Scientist: The target is a PilZ domain-containing protein from Pseudovibrio, and the binder is an antibody Fv.

Target sequence: MSESDSATETSERRRVRRRRTLKEGRIVFASQSMVFDCVIRDLSDFGARLKMETTIDIPDEFTLYLVHLRQRVQTEVRWRTADTLGVEFVGEKETVSSLMKI

Starting design: VH: QVQLVESGGGVVRPGRSLRLSCAASGFTFSKHAMNWVRQAPGKGLEWVAYINARGTHKYYRDSVKGRFTISRDDSKNTLYLQMNSLRTEDTAVYYCARVGELETPSGPEYRAIDVWGLGTTVTVSS VL: DIVMTQSPLSLSVTPGEPASISCRSSQSLVDFGGLSSLDWYLQKPGHSPQLLIYLVSNRASGVPDRFSGSGSGTEYTLKISRVEAEDVGVYYCMQMTLGSSTFGQGTKLEIK

Co-folded model of the target and the binder:
């Protein structure tokens, strides 16, 4: 979506905010005692690219919550940068309670 | 010094079992996923099994599913491969292989097999 | 399973001359980040395999700069700019995926 189009951006702001909201991820580990927010940049049945402020405290294995889909999945990190993770999914995504927030 | 030493290979008849061990040293074993990779005589490399660092997720090549079990004992720094119902096509050198963290100059830190063991030979013949 | 096909399967090279090894995958290895989890291994005669190139183009520690890797999508290449006697062995490409990692068939490099 182009930010250069203000009128398109007003409509795109609603769609962009919904897309950004639909892209919300939560990284959970250590028996749910650790929770980190991320943005899901890309998503498939097999993996995702996750963007966040820093990856330094994120382990190589964690549960990912796909907030907009009300799903969760176990993950393993394939690669990481200072602010981005490439992950593979372990098994299938699971539906979570509609009231569940991390 | 990082080192992986396999043992437990031998000569057995079809249908028998063997248990391979891989002793790890020189690194924090519990932080690394591990693989078994095999090589039949005069043939190429073939991935066999994978276990994640926590030991909670295991994967197998189709031809060994139900017969082979990968496991780890982090208190002993040891990786295992239990091989049941052995077949002649399982004849190979079996390598233990560590998944390490590899830096790139301007790109991601990447996870790949970075250390291989010495191998142990399994021969299945009648 | 992703099938990895190497060519040639055998090379005989005069010392000092270049060598090139191709690796083709049955489907694209490119992930969402634009990265391909494709690695190269060298098995010298009588030895275990050793990591040579990782993530398409990165040399492992101690690997001379005459080795280079490139590629994207389904096609990847390992090049040796000047082959030396110590480069003899079998070269393998590998794609890494949870549950279905696969190797190419290997390319045997020999000195003429």
């Amino acid at each position: 979506m182009s930010e250069s189009d203000s009128a398109t951006e007003t409509s795109e702001r609603r769609r962009v905010r919904r897309r950004r909201t639909l892209k919300e991820g939560r990284i959970v580990f250590a028996s749910q005692s650790m929770v980190f927010d991320c943005v899901i940049r890309d998503l498939s049945d097999f993996g995702a690219r996750l963007k966040m402020e820093t990856t330094i405290d994120i382990p190589d294995e964690f549960t990912l919550y796909l907030v907009h889909l009300r799903q969760r999945v176990q993950t393993e990190v394939r690669w990481r940068t200072a602010d981005t993770l490439g992950v593979e999914f372990v098994g299938e995504k699971e539906t979570v309670s509609s009231l569940m927030k991390i | 010094q990082v080192q992986l030493v396999e043992s437990g290979g031998g000569v057995v008849r079809p249908g028998r079992s063997l248990r391979l061990s891989c002793a790890a040293s020189g690194f924090t074993f519990s932080k690394h996923a591990m693989n078994w990779v095999r090589q039949a005589p005069g043939k190429g490399l073939e991935w066999v099994a994978y276990i994640n660092a926590r030991g909670t997720h295991k994967y197998y090549r189709d031809s060994v599913k139900g017969r082979f079990t990968i496991s780890r004992d982090d208190s002993k720094n040891t990786l295992y491969l239990q091989m049941n119902s052995l077949r002649t096509e399982d004849t190979a050198v079996y390598y233990c292989a560590r998944v390490g963290e590899l830096e790139t100059p301007s790109g991601p830190e990447y996870r790949a097999i970075d250390v291989w063991g010495l191998g142990t030979t399994v021969t299945v013949s009648s | 399973d992703i099938v990895m096909t190497q060519s040639p399967l055998s090379l005989s090279v005069t010392p000092g001359e270049p060598a090139s090894i191709s690796c083709r995958s049955s489907q694209s290895l490119v992930d969402f980040g634009g990265l391909s989890s494709l690695d190269w291994y060298l098995q010298k005669p009588g030895h275990s395999p050793q990591l040579l190139i990782y993530l398409v183009s990165n040399r492992a520690s101690g690997v001379p700069d005459r080795f280079s890797g490139s590629g994207s999508g389904t096609e990847y290449t390992l090049k040796i700019s000047r082959v030396e006697a110590e480069d003899v062995g079998v070269y393998y490409c590998m794609q890494m995926t949870l549950g279905s990692s696969t190797f190419g068939q290997g390319t045997k490099l020999e000195i003429k």

How does this design sit on the target?

Colleague: Every structure and binding outcome here is computed rather than measured. Numbering runs sequentially along each chain, with binder residues marked VH or VL.

The Fv lies mostly against the target's strands. In CDR-H2, VH Tyr50 meets target Glu76, while VH Asn52, Ala53 and Arg54 gather around target Glu61. In CDR-H3, VH Glu109 and Arg111 pair backbone to backbone with target Arg80 and Arg78, respectively. CDR-L1 reaches target Trp79 and the stretch from Asp42 to Ser44, and CDR-L3 rests against target Glu76, Arg78 and Glu88.

Scientist: Taking that as the baseline, is VL Phe32Ala predicted to be an improvement?

Colleague: Yes, an improvement, and it becomes the baseline. The phenylalanine in CDR-L1 lies against target Asp42, Leu43 and Ser44. Alanine instead sits against target Ala48, and its backbone hydrogen-bonds to target Arg18. The smaller side chain probably lets the loop settle more comfortably.

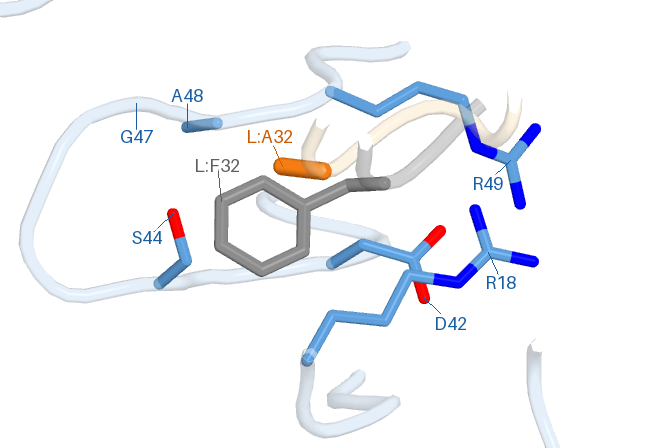
VL Phe32Ala, with the old side chain in gray, the new in orange, and target residues including Arg18, Asp42 and Ala48 in blue. Here and below, any dashes link polar atoms that lie close in one sampled model; the text counts only contacts that most of the models share.

Scientist: Is VL Gly34Thr an upgrade?

Colleague: No, a large predicted downgrade. This CDR-L1 glycine only grazes target Arg18, yet with threonine the Fv has no reliable placement. The contacts don't explain that, though a side chain branching so near the backbone may strain the loop.

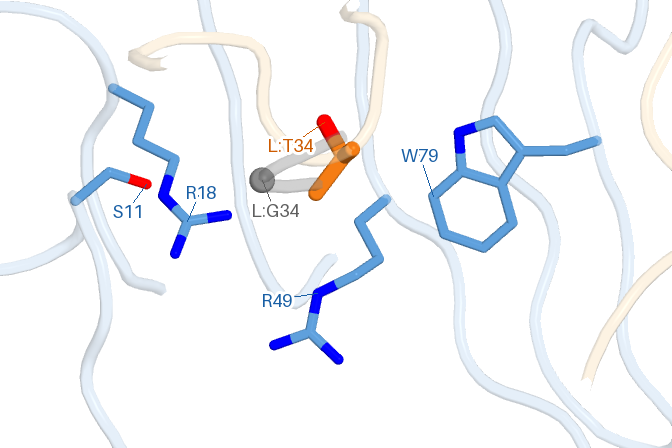
VL Gly34Thr overlaid on the baseline pose, near target Arg18, Arg49 and Trp79.

Scientist: Does VL Gly33Tyr compromise recognition of the target?

Colleague: Yes, predicted recognition is severely compromised. The glycine brushes target Arg18, Arg49 and Trp79, whereas tyrosine leaves the binding arrangement uncertain. There may be no room for a ring, or CDR-L1 may need glycine's flexibility here.

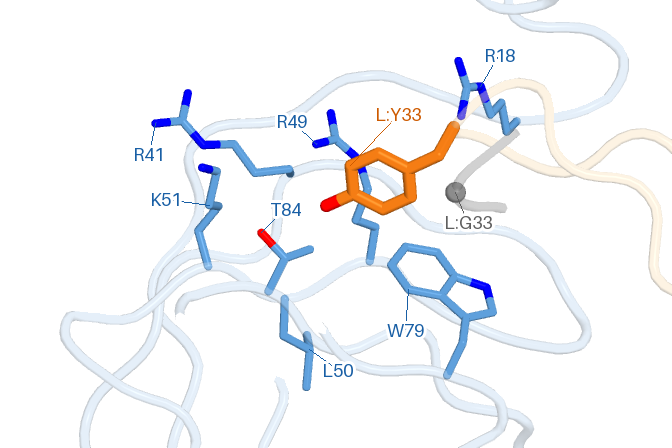
VL Gly33Tyr overlaid on the baseline pose, near target Arg18, Arg49 and Trp79.

Scientist: What happens to binding with VL Ser37His?

Colleague: Predicted binding increases greatly, and this variant becomes the baseline. The CDR-L1 serine scarcely reaches target Arg78, while histidine lies against it and hydrogen-bonds to it. Elsewhere, VH Arg54, His57 and Tyr59 gain contacts with target Glu61, Gln74 and Gly91, respectively, though VH Arg111 loses its packing against target Asp60 and its hydrogen bond to target Val77. The larger residue may help seat the whole Fv, so its own hydrogen bond need not be the cause.

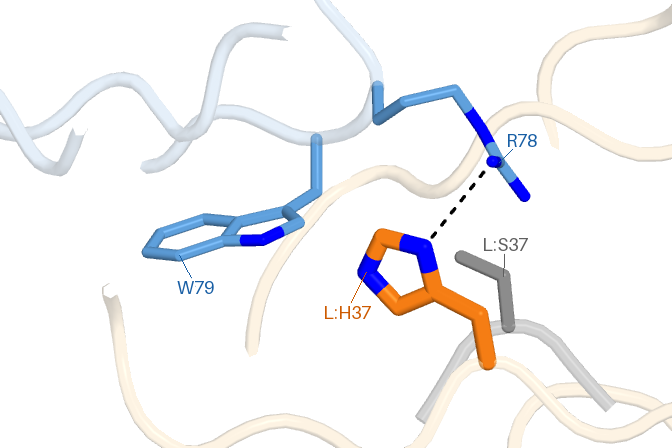
VL Ser37His beside target Arg78 and Trp79.

Scientist: Does VL Thr97Arg improve complementarity at the interface?

Colleague: No, modelled binding worsens sharply. The CDR-L3 threonine skims target Glu88. Arginine presses against target Phe46 and Glu88, but the Fv shifts. VH Ala53 and Tyr110 lose their hydrogen bonds to target Glu61 and Arg78, and VH His57 leaves target Gln74. Accommodating the long side chain seems to cost more than it returns.

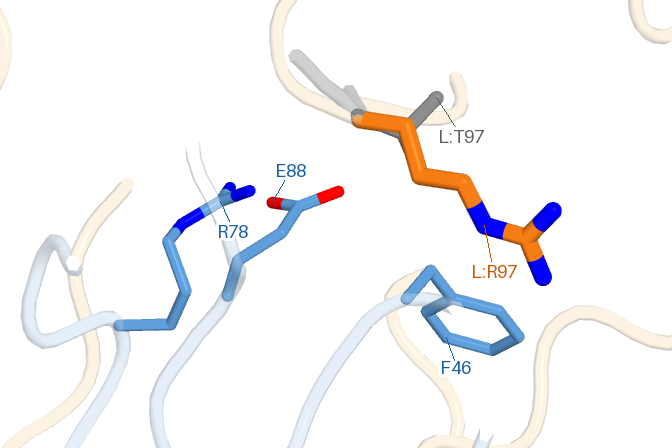
VL Thr97Arg with target Phe46, Arg78 and Glu88.

Scientist: True or false: with VH Arg111Ile, the Fv is expected to bind less well than the baseline.

Colleague: True, far less well. Despite lying near the positive target Arg80, this CDR-H3 arginine forms a salt bridge with target Asp60, and it holds target Arg78 through packing and backbone hydrogen bonds. Isoleucine yields no dependable pose, plausibly because it lacks both the reach and the charge.

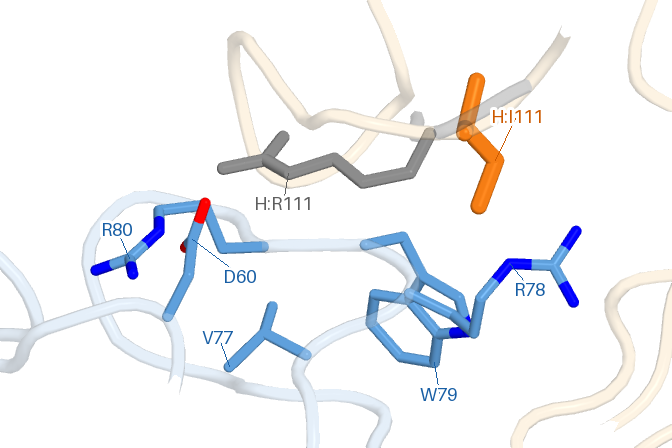
VH Arg111Ile overlaid on the baseline pose, near target Asp60, Arg78 and Arg80.

Scientist: Is VH Tyr50Asn predicted to improve on the baseline?

Colleague: No, it is a step backward. The CDR-H2 tyrosine leans on target Glu76 and hydrogen-bonds to it. Asparagine keeps no consistent contact, and VH Tyr59 loses its hydrogen bond to the backbone of target Gly91. Although polar, asparagine is probably too short to span the gap.

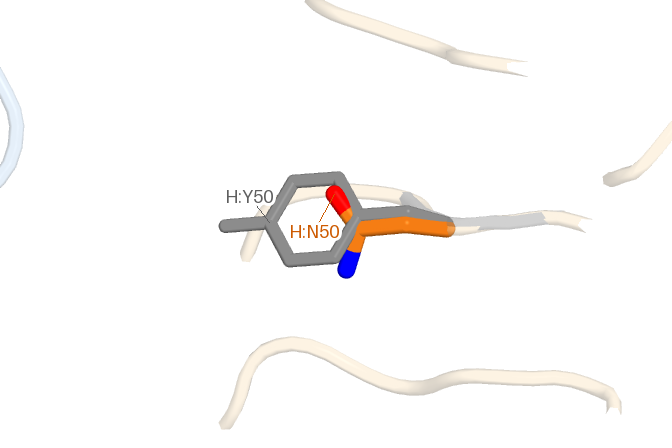
VH Tyr50Asn, with no target residue close enough to be drawn.

Scientist: Is VL His37Asn an upgrade?

Colleague: No, a steep downgrade in the predictions. Like histidine, asparagine touches target Arg78 and hydrogen-bonds to it, so the local contacts don't explain the drop. Changes elsewhere are mixed: VH Arg54 loses a backbone hydrogen bond to target Glu61, for example, while VL Leu98 gains contact with target Val90. A hydrogen bond from this position is apparently not enough.

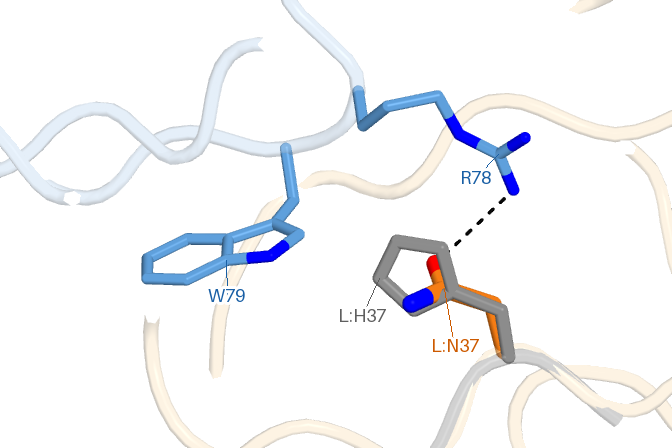
VL His37Asn beside target Arg78 and Trp79.

Scientist: Does VH Tyr110Leu compromise recognition?

Colleague: Yes, computed recognition suffers badly. In the baseline, this CDR-H3 tyrosine hydrogen-bonds to target Arg78. Leucine makes no lasting contact, and the Fv adopts a different pose. That suggests the ring and its hydroxyl help orient the binder.

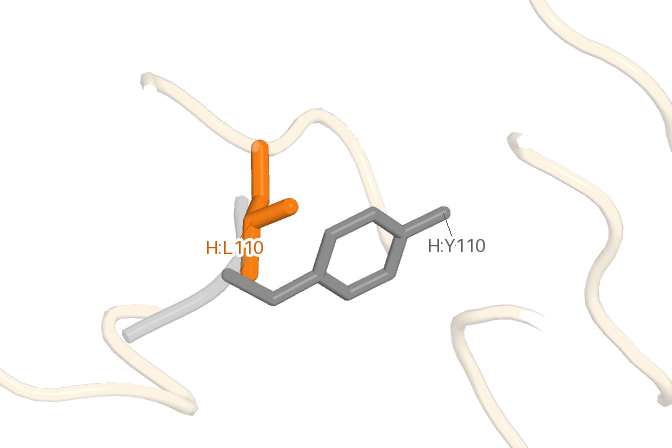
VH Tyr110Leu, with no target residue close enough to be drawn.

Scientist: Suppose the replacement is VH Arg111Trp. What happens to binding?

Colleague: Predicted binding decreases drastically, and the Fv cannot be placed with confidence. Tryptophan is large but cannot reproduce arginine's salt bridge to target Asp60. Together with isoleucine, it points to a need for a flexible, positive side chain.

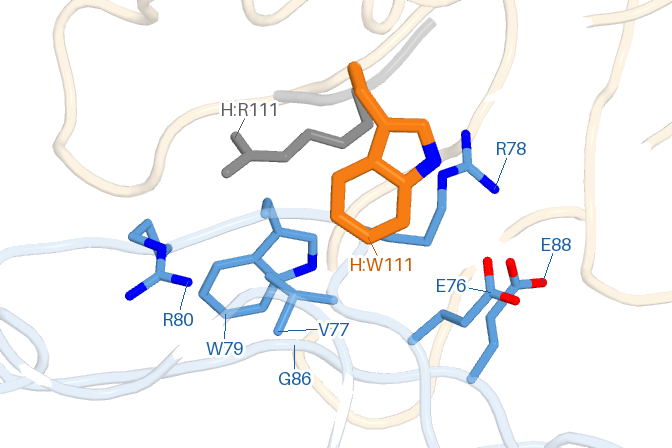
VH Arg111Trp overlaid on the baseline pose, near target Glu76, Arg78 and Arg80.

Scientist: Does VL His37Leu improve complementarity?

Colleague: Yes, modelled binding improves, and leucine enters the baseline. It gives up histidine's hydrogen bond to target Arg78 and only brushes that residue and target Trp79, while VL Ala32 loses its packing against target Asp42. The contacts don't account for the gain. Since leucine and histidine both outrank serine and asparagine, a fuller, less polar side chain may support the surrounding loops better.

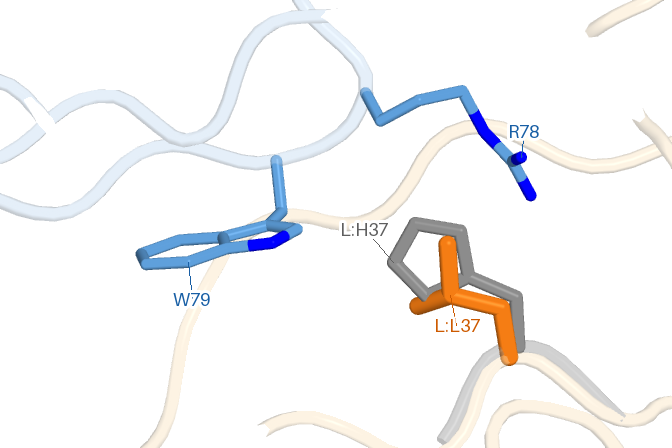
VL His37Leu beside target Arg78 and Trp79.

Scientist: True or false: with VL Gly34Arg, predicted binding falls below the baseline.

Colleague: False; it is expected to bind about as well, and the baseline keeps glycine. Where glycine grazes target Arg18, arginine forms a salt bridge with target Asp42 but also approaches target Arg20. Attraction and repulsion may cancel. A side chain can evidently fit here, so threonine's difficulty is more likely its shape.

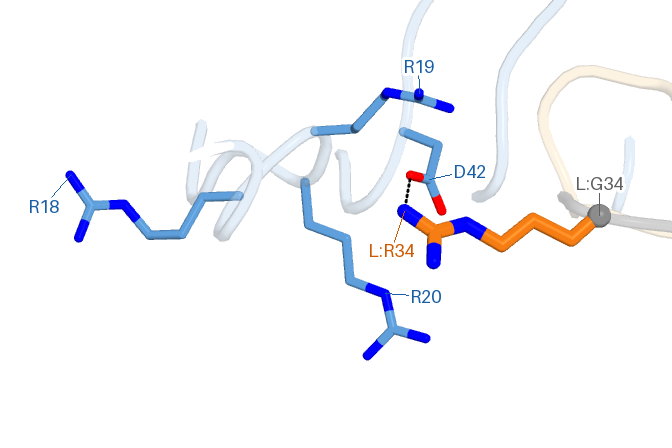
VL Gly34Arg with target Arg18, Arg20 and Asp42.

Scientist: Is VL Ala32Gly predicted to be an improvement?

Colleague: No, a step backward. Alanine now nestles against target Gly47 and Ala48, whereas glycine makes only glancing contact with target Asp42 and Arg49. With phenylalanine also ranking below alanine, a methyl group seems to suit the space.

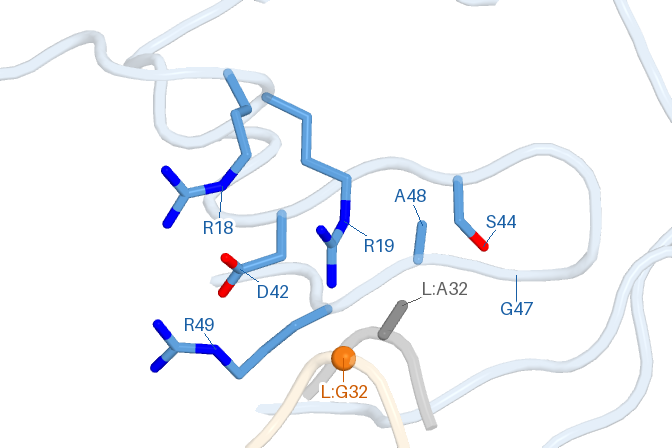
VL Ala32Gly with target Asp42, Gly47, Ala48 and Arg49.

Scientist: Is VL Met96Glu an upgrade?

Colleague: No, a predicted downgrade. The CDR-L3 methionine lies against target Arg78. Glutamate keeps the backbone hydrogen bond to that residue and trades the packing for a salt bridge, while VH Tyr110 and Arg111 gain packing against target Arg78 and Asp60. Stripping water from a carboxylate may cost more than the new pairing repays.

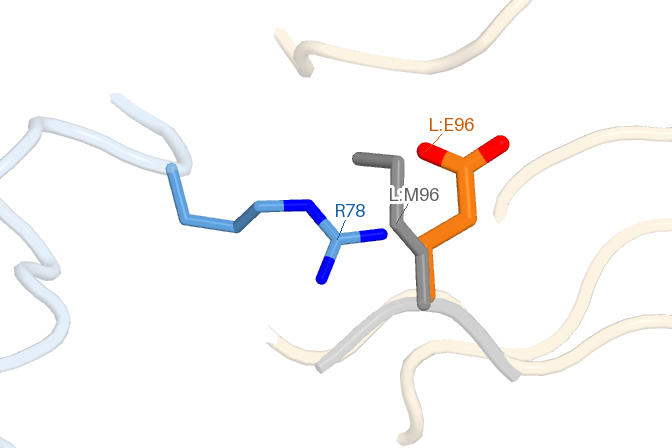
VL Met96Glu beside target Arg78.

Scientist: Does VH Arg54Lys compromise recognition?

Colleague: No, predicted recognition is essentially unaffected, and arginine stays. Both residues rest against target Glu61, although lysine lacks the backbone hydrogen bond to it. Either long, positive side chain appears to serve at this CDR-H2 position.

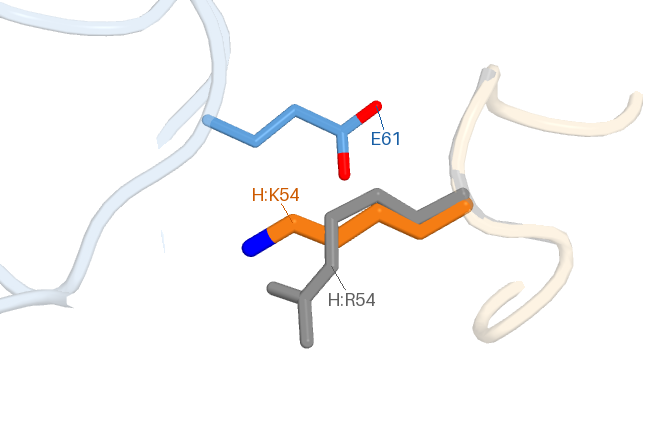
VH Arg54Lys beside target Glu61.

Scientist: What happens to binding with VH Asn52Lys?

Colleague: Computed binding decreases. The CDR-H2 asparagine hydrogen-bonds to target Glu61. Lysine touches target Glu61 and Glu76 but loses that bond and forms no salt bridge. A well-placed short amide seems to matter more here than opposite charge.

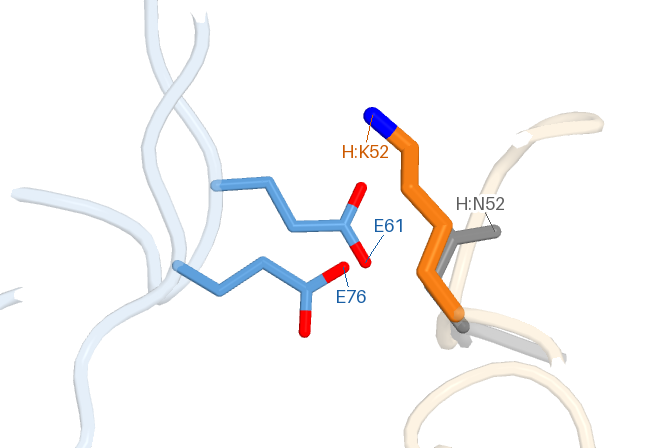
VH Asn52Lys with target Glu61 and Glu76.

Scientist: Does VL Asp31Ser improve complementarity?

Colleague: No, predicted binding worsens greatly. The CDR-L1 aspartate hydrogen-bonds to target Trp79, which serine hardly reaches. The carboxylate probably accepts that bond from the indole nitrogen, anchoring the loop.

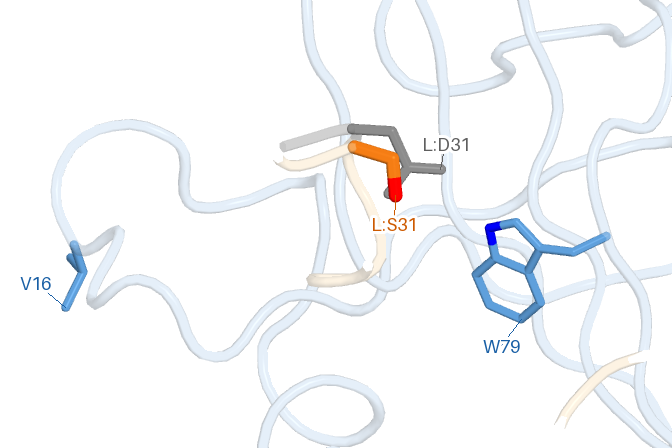
VL Asp31Ser with target Val16 and Trp79.

Scientist: Which design ranks best overall?

Colleague: The one carrying VL Phe32Ala and VL Ser37Leu. Its predicted binding is far better than that of the starting design, and its interface is modelled with confidence.

Final design: VH: QVQLVESGGGVVRPGRSLRLSCAASGFTFSKHAMNWVRQAPGKGLEWVAYINARGTHKYYRDSVKGRFTISRDDSKNTLYLQMNSLRTEDTAVYYCARVGELETPSGPEYRAIDVWGLGTTVTVSS VL: DIVMTQSPLSLSVTPGEPASISCRSSQSLVDAGGLSLLDWYLQKPGHSPQLLIYLVSNRASGVPDRFSGSGSGTEYTLKISRVEAEDVGVYYCMQMTLGSSTFGQGTKLEIK

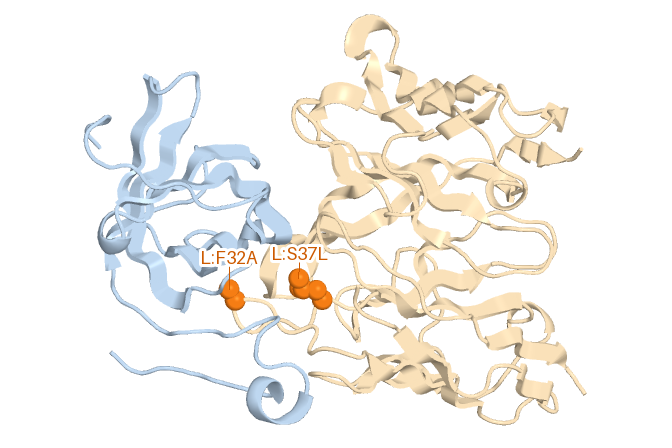
The whole final complex, with the target in pale blue, the binder in pale orange, and VL Ala32 and Leu37 as orange spheres.

Scientist: What does this target want from a binder?

Colleague: The predictions favor a grip on the target strand from Glu76 to Arg80. That means tyrosines at VH 50 and 110 to hydrogen-bond to target Glu76 and Arg78, aspartate at VL 31 for target Trp79, and methionine at VL 96 against target Arg78. Arginine at VH 111 pairs with the strand while reaching target Asp60. Around target Glu61, they favor asparagine at VH 52 and either arginine or lysine at VH 54. In CDR-L1, they prefer a small alanine at VL 32, glycine at VL 33 and a nonpolar leucine at VL 37.

They disfavor aromatic bulk at VL 32 or 33, threonine at VL 34, small polar residues at VL 37 and hydrophobic replacements at VH 111. Charge matching alone is a poor guide: glutamate at VL 96, arginine at VL 97 and lysine at VH 52 all meet oppositely charged target residues, yet each lowers predicted binding.